# Designing a minibinder against a VapC toxin

One arginine stands out at this site: from a loop of the target, it reaches both an aspartate in a binder loop and the binder's second helix. The target is a VapC family toxin from a type II toxin-antitoxin system of Actinomycetota, and the binder is an 88-residue miniprotein.

Target sequence: MARTLDEGRLILNPVVYSEVSVGFASIESLDEALPPEDYEREDVPFEAAFLAGKAFLAYRKRGGEKRSPLPDFFIGAHAAVRKYRLLTRDTTRYRAYFPTVELIAP

Starting binder: SSSSSFISALAELLRRAFRDRFMTENVSEELVQAIEELLEEEEGGEEEEEEEGEDSEELRRLEEALQRRFLEREAERERRRRRRRRRQ

Computed backbone of the complex, before any changes:
């Protein structure tokens, strides 16, 4: 049981943090909800930022609309470069543009 | 920090989040099952097969190249940090 918690530690980057923050009135209350024993914060590496741009280019070439999918590409590219698994309900886009990312689709 | 406490806190966080997306290095089957139960996921596991364009293989190669580049850069950073700590 205790081993499971350490294995389930979640990683967020500034994009994920921003999306989570929508539900919080203050940075202090958000920080309380994201204790460091359960959540690790990691900047998006430049390798992932580059990959995100190329994935977005592929999206546009396939006729994708400008409905601001760029946050998805930063998150997917971060997972791809760091070889993280990605927990999401929205699997179609990540499968299409980040073929190496293992998705955990609850 | 029991699994039950973490799961309850995560469920509250996901309920308040704009989007429910997180990354992880390791995930237990217990965590996956708990998240599935808490989120009551109804999104299908079906893949929409529209994304088999010619650039899919290019993206795969790029992912692998950038993964290697990142690891090489991190190894160099760690060597530099060890040198600095020894001089302190």
């Amino acid at each position: 049981m205790a081993r499971t918690l350490d294995e389930g530690r979640l990683i967020l980057n500034p994009v994920v943090y921003s999306e989570v923050s929508v539900g919080f009135a203050s940075i202090e209350s958000l920080d309380e909800a994201l204790p460091p024993e359960d959540y690790e914060r990691e900047d998006v590496p430049f390798e992932a930022a580059f990959l995100a741009g190329k994935a977005f280019l592929a999206y546009r070439k396939r006729g994708g609309e400008k409905r601001s999918p760029l946050p998805d590409f930063f998150i997917g590219a971060h997972a791809a470069v760091r070889k993280y698994r990605l927990l999401t309900r929205d699997t179609t886009r990540y499968r299409a543009y980040f073929p190496t990312v293992e998705l955990i689709a609850p | 920090s029991s699994s039950s406490s973490f799961i309850s806190a995560l469920a509250e966080l996901l309920r308040r989040a704009f989007r429910d997306r997180f990354m992880t290095e390791n995930v237990s089957e217990e965590l996956v099952q708990a998240i599935e139960e808490l989120l009551e996921e109804e999104e299908g596991g079906e893949e929409e097969e529209e994304e088999e364009g010619e650039d899919s293989e290019e993206l795969r190669r790029l992912e692998e190249a950038l993964q290697r580049r990142f690891l090489e850069r991190e190894a160099e950073r760690e060597r530099r940090r060890r040198r600095r700590r020894r001089r302190q």

That arginine is target R89. Elsewhere, the binder's first helix lies against target L10, V20 and Y39, a short binder strand pairs with the target backbone at I11, R85 and L87, and the third helix crosses target E47, L51 and T100. All structures and binding outcomes here are computational estimates, and none has been measured. Each candidate makes one swap in the working design, meaning the best binder so far, and is compared with it.

1. Q: Binder S56, in the third helix, hydrogen bonds to target R62. What does S56N do?
A: The candidate ranks about the same, so serine stays. Asparagine gives up the hydrogen bond and only grazes target R62, A96 and P99, which suggests that this bond contributes little.

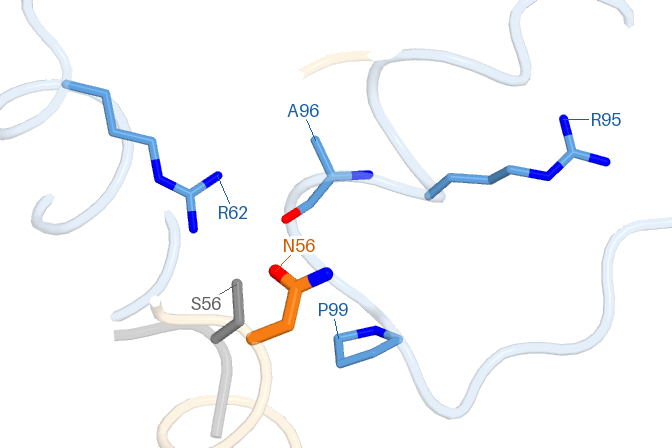
S56N beside target R62, R95, A96 and P99, with the old side chain in gray, the new one in orange and target residues in blue. Dashes in these pictures mark polar contacts in a single prediction; only those that persist from model to model count as bonds in the text.

2. Q: Binder E41, in the second helix, just brushes target R89 and P106. What comes of shortening it with E41D?
A: The ranking hardly moves, and the swap is left out. Aspartate has no lasting contact with the target, and binder D20 loses its salt bridge to target R89 at no evident cost. Position 41 seems peripheral.

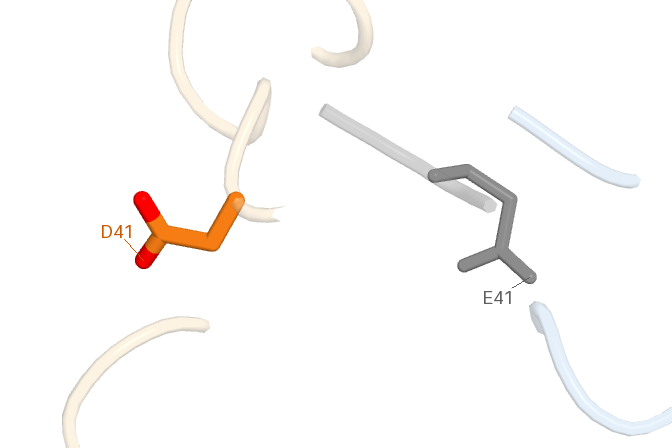
E41D, with the old binder laid onto the new pose and no target residue near enough to draw.

3. Q: Binder R69, in the third helix, rests against target E47. How does R69P fare?
A: It ranks far worse and is dropped. The binder can no longer be placed reliably on the target, so there are no new contacts to read. Proline lacks the backbone hydrogen that a helix needs, and it probably disrupts a helix that carries much of the interface.

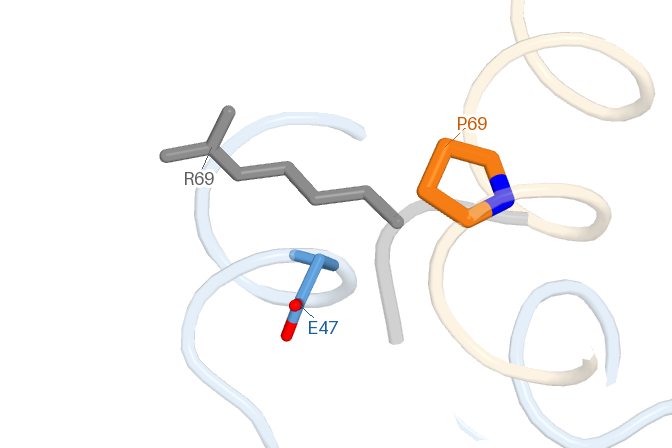
R69P shown with target E47.

4. Q: Binder L66, in the same helix, lies against target E47, F50 and L51. What happens with L66A?
A: Predicted binding is essentially unchanged, and leucine remains. Alanine reaches only target E47, while binder L62 loses touch with target F50. Removing hydrophobic packing usually has a price, and the contacts do not explain why none shows here.

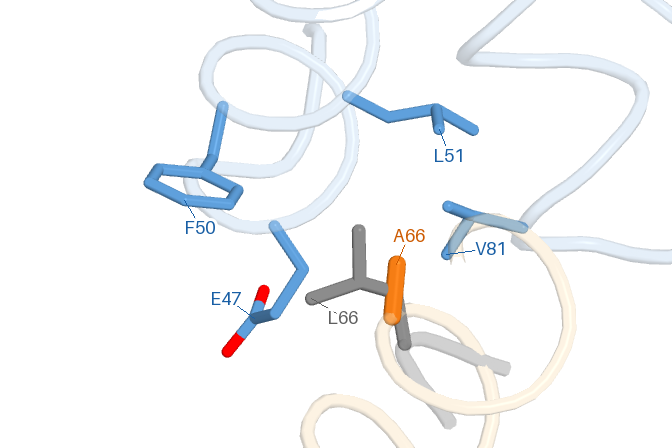
L66A with target E47, F50, L51 and V81.

5. Q: Binder R73, farther along that helix, forms a salt bridge with target E47. What about R73H?
A: This candidate ranks level with the working design, which keeps its arginine. Histidine hydrogen bonds to the same glutamate, so one polar contact may be standing in for another.

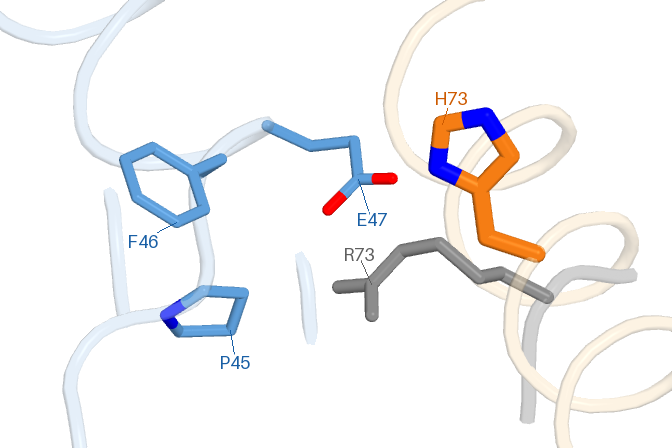
R73H near target P45, F46 and E47.

6. Q: Binder E25, in the strand, leans on target Y84. What follows from E25A?
A: It ranks neither higher nor lower to any real degree and is not adopted. Alanine still touches target Y84, which suggests that the glutamate's acid group brings little net benefit.

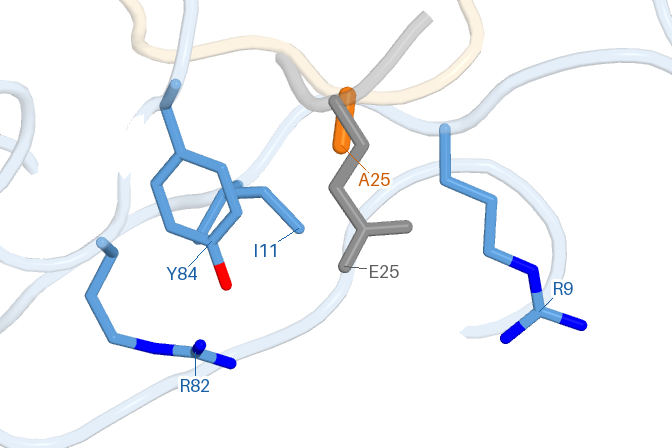
E25A with target R9, I11, R82 and Y84.

7. Q: Binder L59, in the third helix, contacts target Y97. How does L59M compare?
A: The two rank about equally, so leucine is retained. Methionine settles against target A55 and P99 instead. The flexible side chain appears to trade one nonpolar contact for others of similar worth.

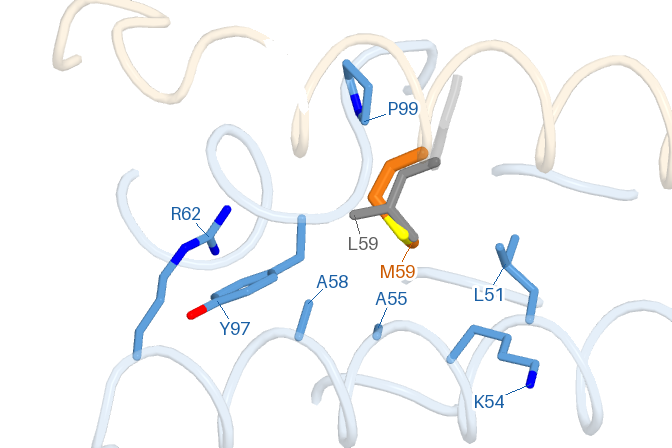
L59M among target L51, K54, A55, Y97 and P99.

8. Q: Binder L31, in the second helix, makes no consistent contact with the target. What does L31E bring?
A: It ranks better, and L31E enters the working design. The glutamate itself only skims target G8. Elsewhere, binder E25 gains a backbone hydrogen bond with target R9 as binder T24 loses its own bond there. Binder F6 meets target G8 and binder I35 meets target I104, while some other packing is lost. The benefit may be indirect, through a reseating of the strand and nearby helices.

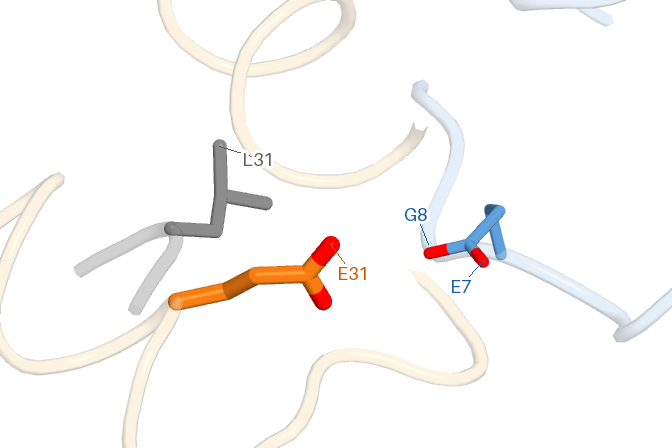
L31E beside target E7 and G8.

9. Q: Binder F22, in the strand, nestles among target L10, L12, V16, V20 and L87, and pairs with the backbone of L87. What is the effect of F22L?
A: The candidate is predicted to bind far worse, and phenylalanine stays. Leucine keeps the backbone bond and the packing at target L87 but loses the other side chains. It is probably too small to fill this hydrophobic pocket as the ring does.

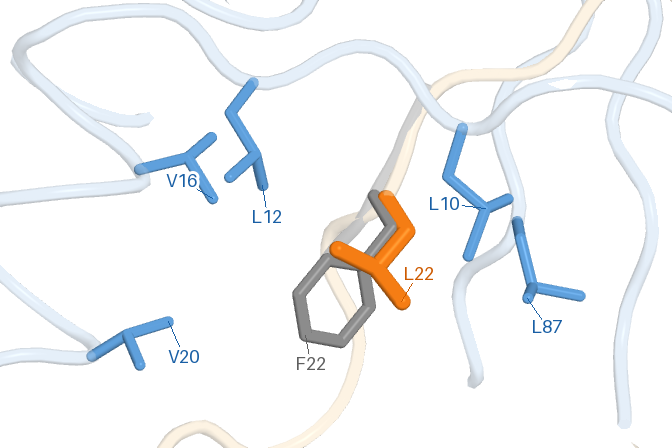
F22L with target L10, L12, V16, V20 and L87.

10. Q: Binder E63, in the third helix, sits against target L51, A80, F98, P99 and T100, hydrogen bonding to both the side chain and backbone of T100. Where does E63N land?
A: It lands about even, and glutamate is kept. Asparagine still touches target L51 and F98 and bonds to the T100 side chain, but its backbone partner is now target Y97. That new bond may offset the lost contacts, as may a salt bridge that appears between binder E42 and target R89.

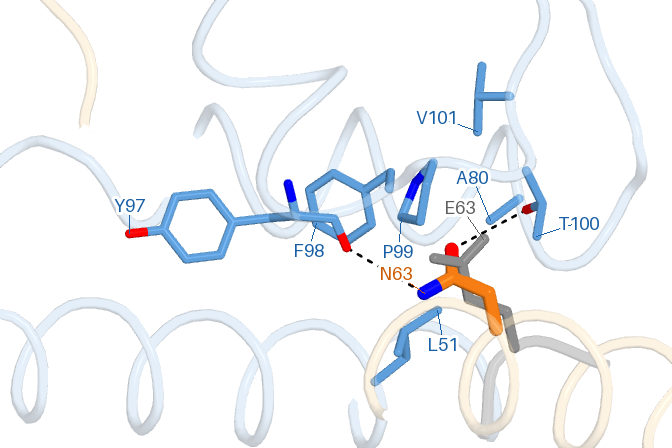
E63N with target L51, A80, Y97, F98, P99 and T100.

11. Q: Starting again from binder E63 and its bonds to target T100, what does E63D do?
A: It ranks far lower and is discarded. Aspartate holds on to target L51 and the T100 side chain, but loses target A80, F98 and P99 and bonds to no target backbone. Length alone cannot be the reason, since asparagine is equally short. More likely, aspartate brings a charge into this niche without enough partners, unable to reach like glutamate or donate a hydrogen bond like asparagine.

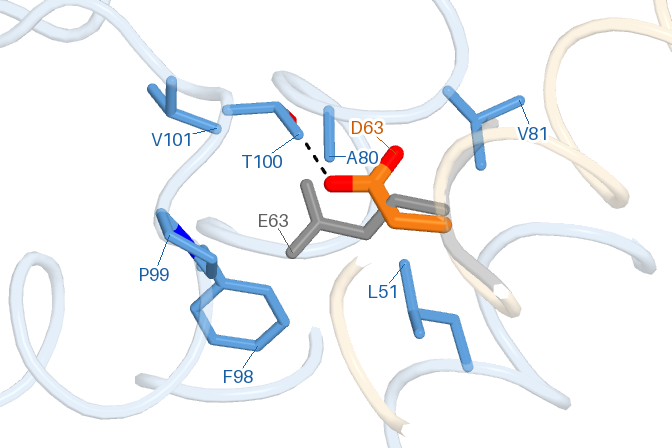
E63D with target L51, A80, F98, P99 and T100.

12. Q: Binder G44, in the loop after the second helix, has no persistent target contact. How does G44N turn out?
A: Predicted binding is far worse, so glycine remains. No dependable arrangement of the complex emerges, and contacts cannot explain the result. Glycine permits backbone angles that strain other residues, and the turn out of this helix may need that freedom.

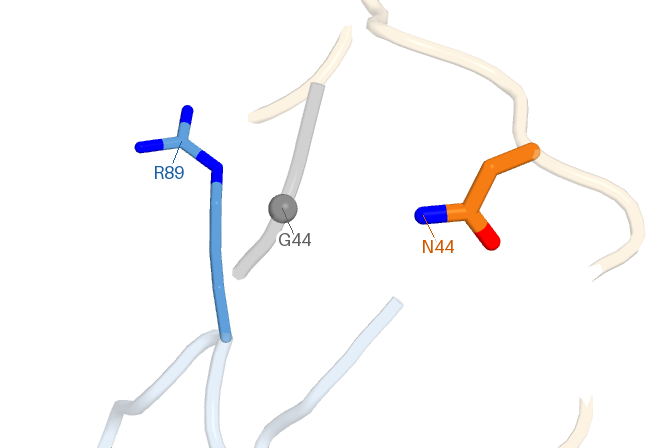
G44N near target R89, with the variant laid onto the earlier design's pose.

13. Q: Binder E25 now pairs with the backbone of target R9 and still touches target Y84. What happens when E25R reverses its charge?
A: The candidate ranks higher, and E25R joins L31E in the working design. Arginine keeps both contacts, lies along target I11 and forms a salt bridge with target E40, though it also approaches the positive target R82. Since alanine made no difference in the earlier design, the gain probably comes from what arginine adds more than from removing the acid.

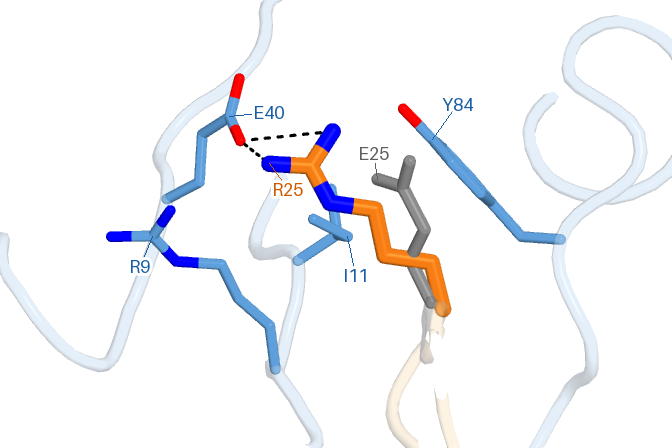
E25R with target R9, I11, E40 and Y84.

14. Q: Binder R21, in the loop before the strand, forms salt bridges with target E19 and D72, touches target I75 and hydrogen bonds to target Y94. What results from R21V?
A: It ranks far worse and is set aside. Valine contacts target I75, L86, T88 and Y94, but makes neither the salt bridges nor the hydrogen bond. Binder R19 picks up target D72, yet this acidic pocket seems to need a long, positive side chain from position 21.

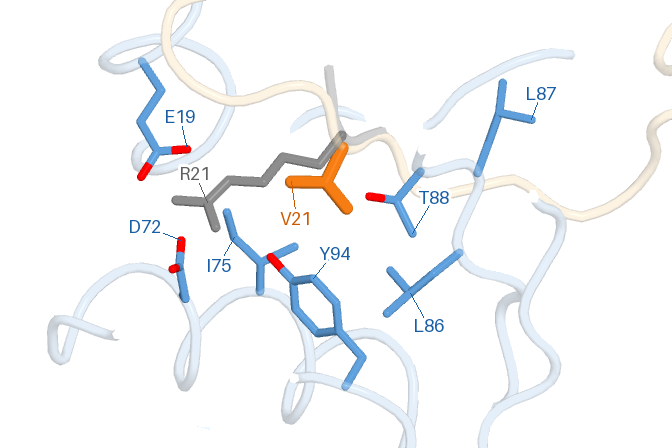
R21V among target E19, D72, I75, L86, T88 and Y94.

15. Q: Binder F18, in the same loop, rests on target V22. How does F18L do?
A: It is predicted to bind worse, and phenylalanine is retained. Leucine keeps target V22 and adds packing and a backbone bond with target E19, so the local contacts do not account for the drop. Losses elsewhere might: binder L10 leaves target L87, and binder T24 gives up a hydrogen bond to the backbone of target R85.

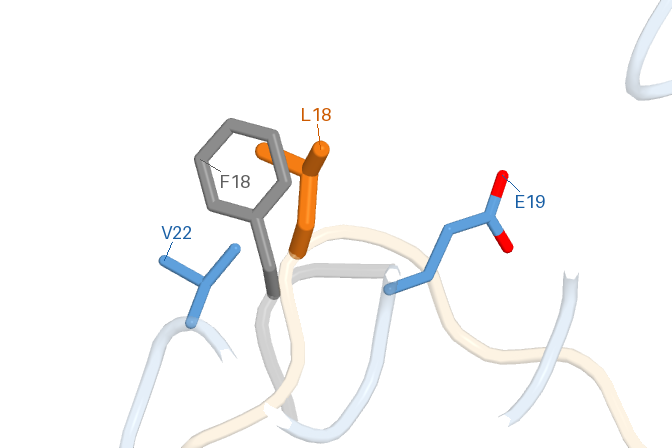
F18L beside target E19 and V22.

16. Q: Binder G53, in the loop before the third helix, makes only glancing contact with target R62. What does G53P change?
A: The ranking holds steady, and the swap is not carried forward. Proline lies against target R62, A96 and Y97, while binder L10 loses target L87 and binder E29 loses a salt bridge to target R85. This loop position apparently accepts a rigid residue, and the gains and losses may cancel.

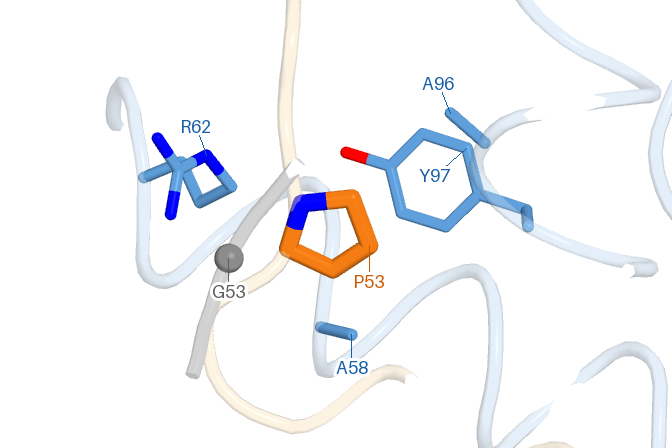
G53P with target A58, R62, A96 and Y97.

17. Q: Binder R16, in the first helix, lies against target F24. What comes of R16M?
A: The candidate is predicted to bind better, and R16M is adopted. Methionine touches target V20 as well as F24, and binder A9 gains contacts with target D38 and Y39. Some contacts go, including the hydrogen bond from binder R21 to target Y94. An uncharged side chain plausibly suits this nonpolar patch and lets the helix settle differently.

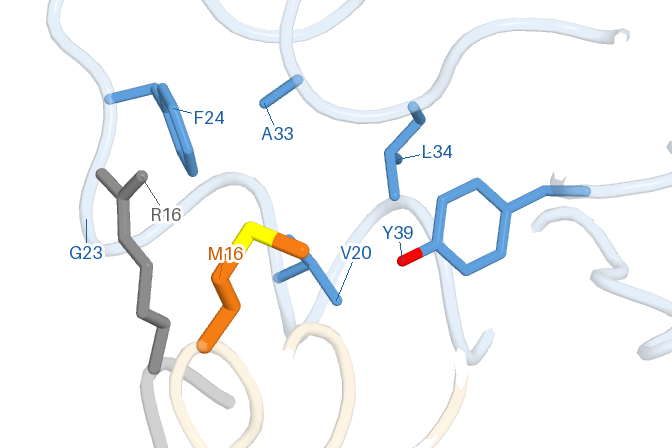
R16M with target V20, G23, F24, L34 and Y39.

The best design overall carries L31E, E25R and R16M. It ranks far better than the starting binder, and its interface is predicted with confidence.

Final binder: SSSSSFISALAELLRMAFRDRFMTRNVSEEEVQAIEELLEEEEGGEEEEEEEGEDSEELRRLEEALQRRFLEREAERERRRRRRRRRQ

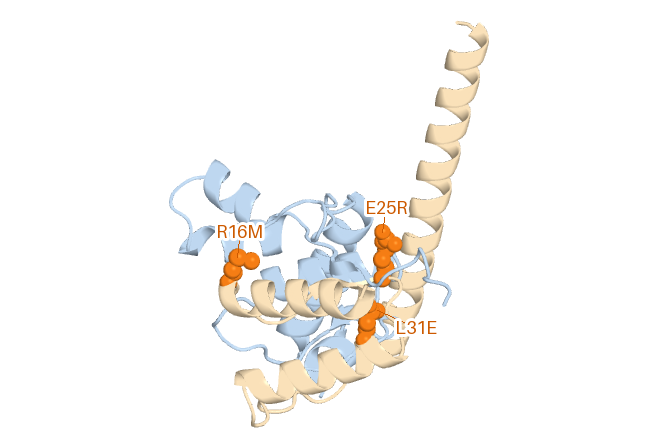
The final complex, with the target in pale blue, the binder in pale orange and the side chains from R16M, E25R and L31E as orange spheres.

So what does this target want from a binder? The predictions favor a strand paired with the target backbone at R9, I11, R85 and L87. Around it, they favor a large aromatic residue at binder position 22 for the pocket by target V16 and L87, arginine at 21 for target E19 and D72, and arginine at 25 within reach of target E40. They also prefer methionine to arginine at binder position 16, against target V20 and F24, phenylalanine to leucine at 18, and glutamate to leucine at 31, where the effect seems indirect.

In the binder's third helix, the predictions favor glutamate or asparagine at 63, each able to hydrogen bond to both target T100 and the nearby backbone. Binder positions 41, 53, 56, 59, 66 and 73 tolerate the swaps tried, without gain. The changes to avoid are leucine at 18 or 22, valine at 21, aspartate at 63, proline within the helix at 69, and asparagine in place of the loop glycine at 44.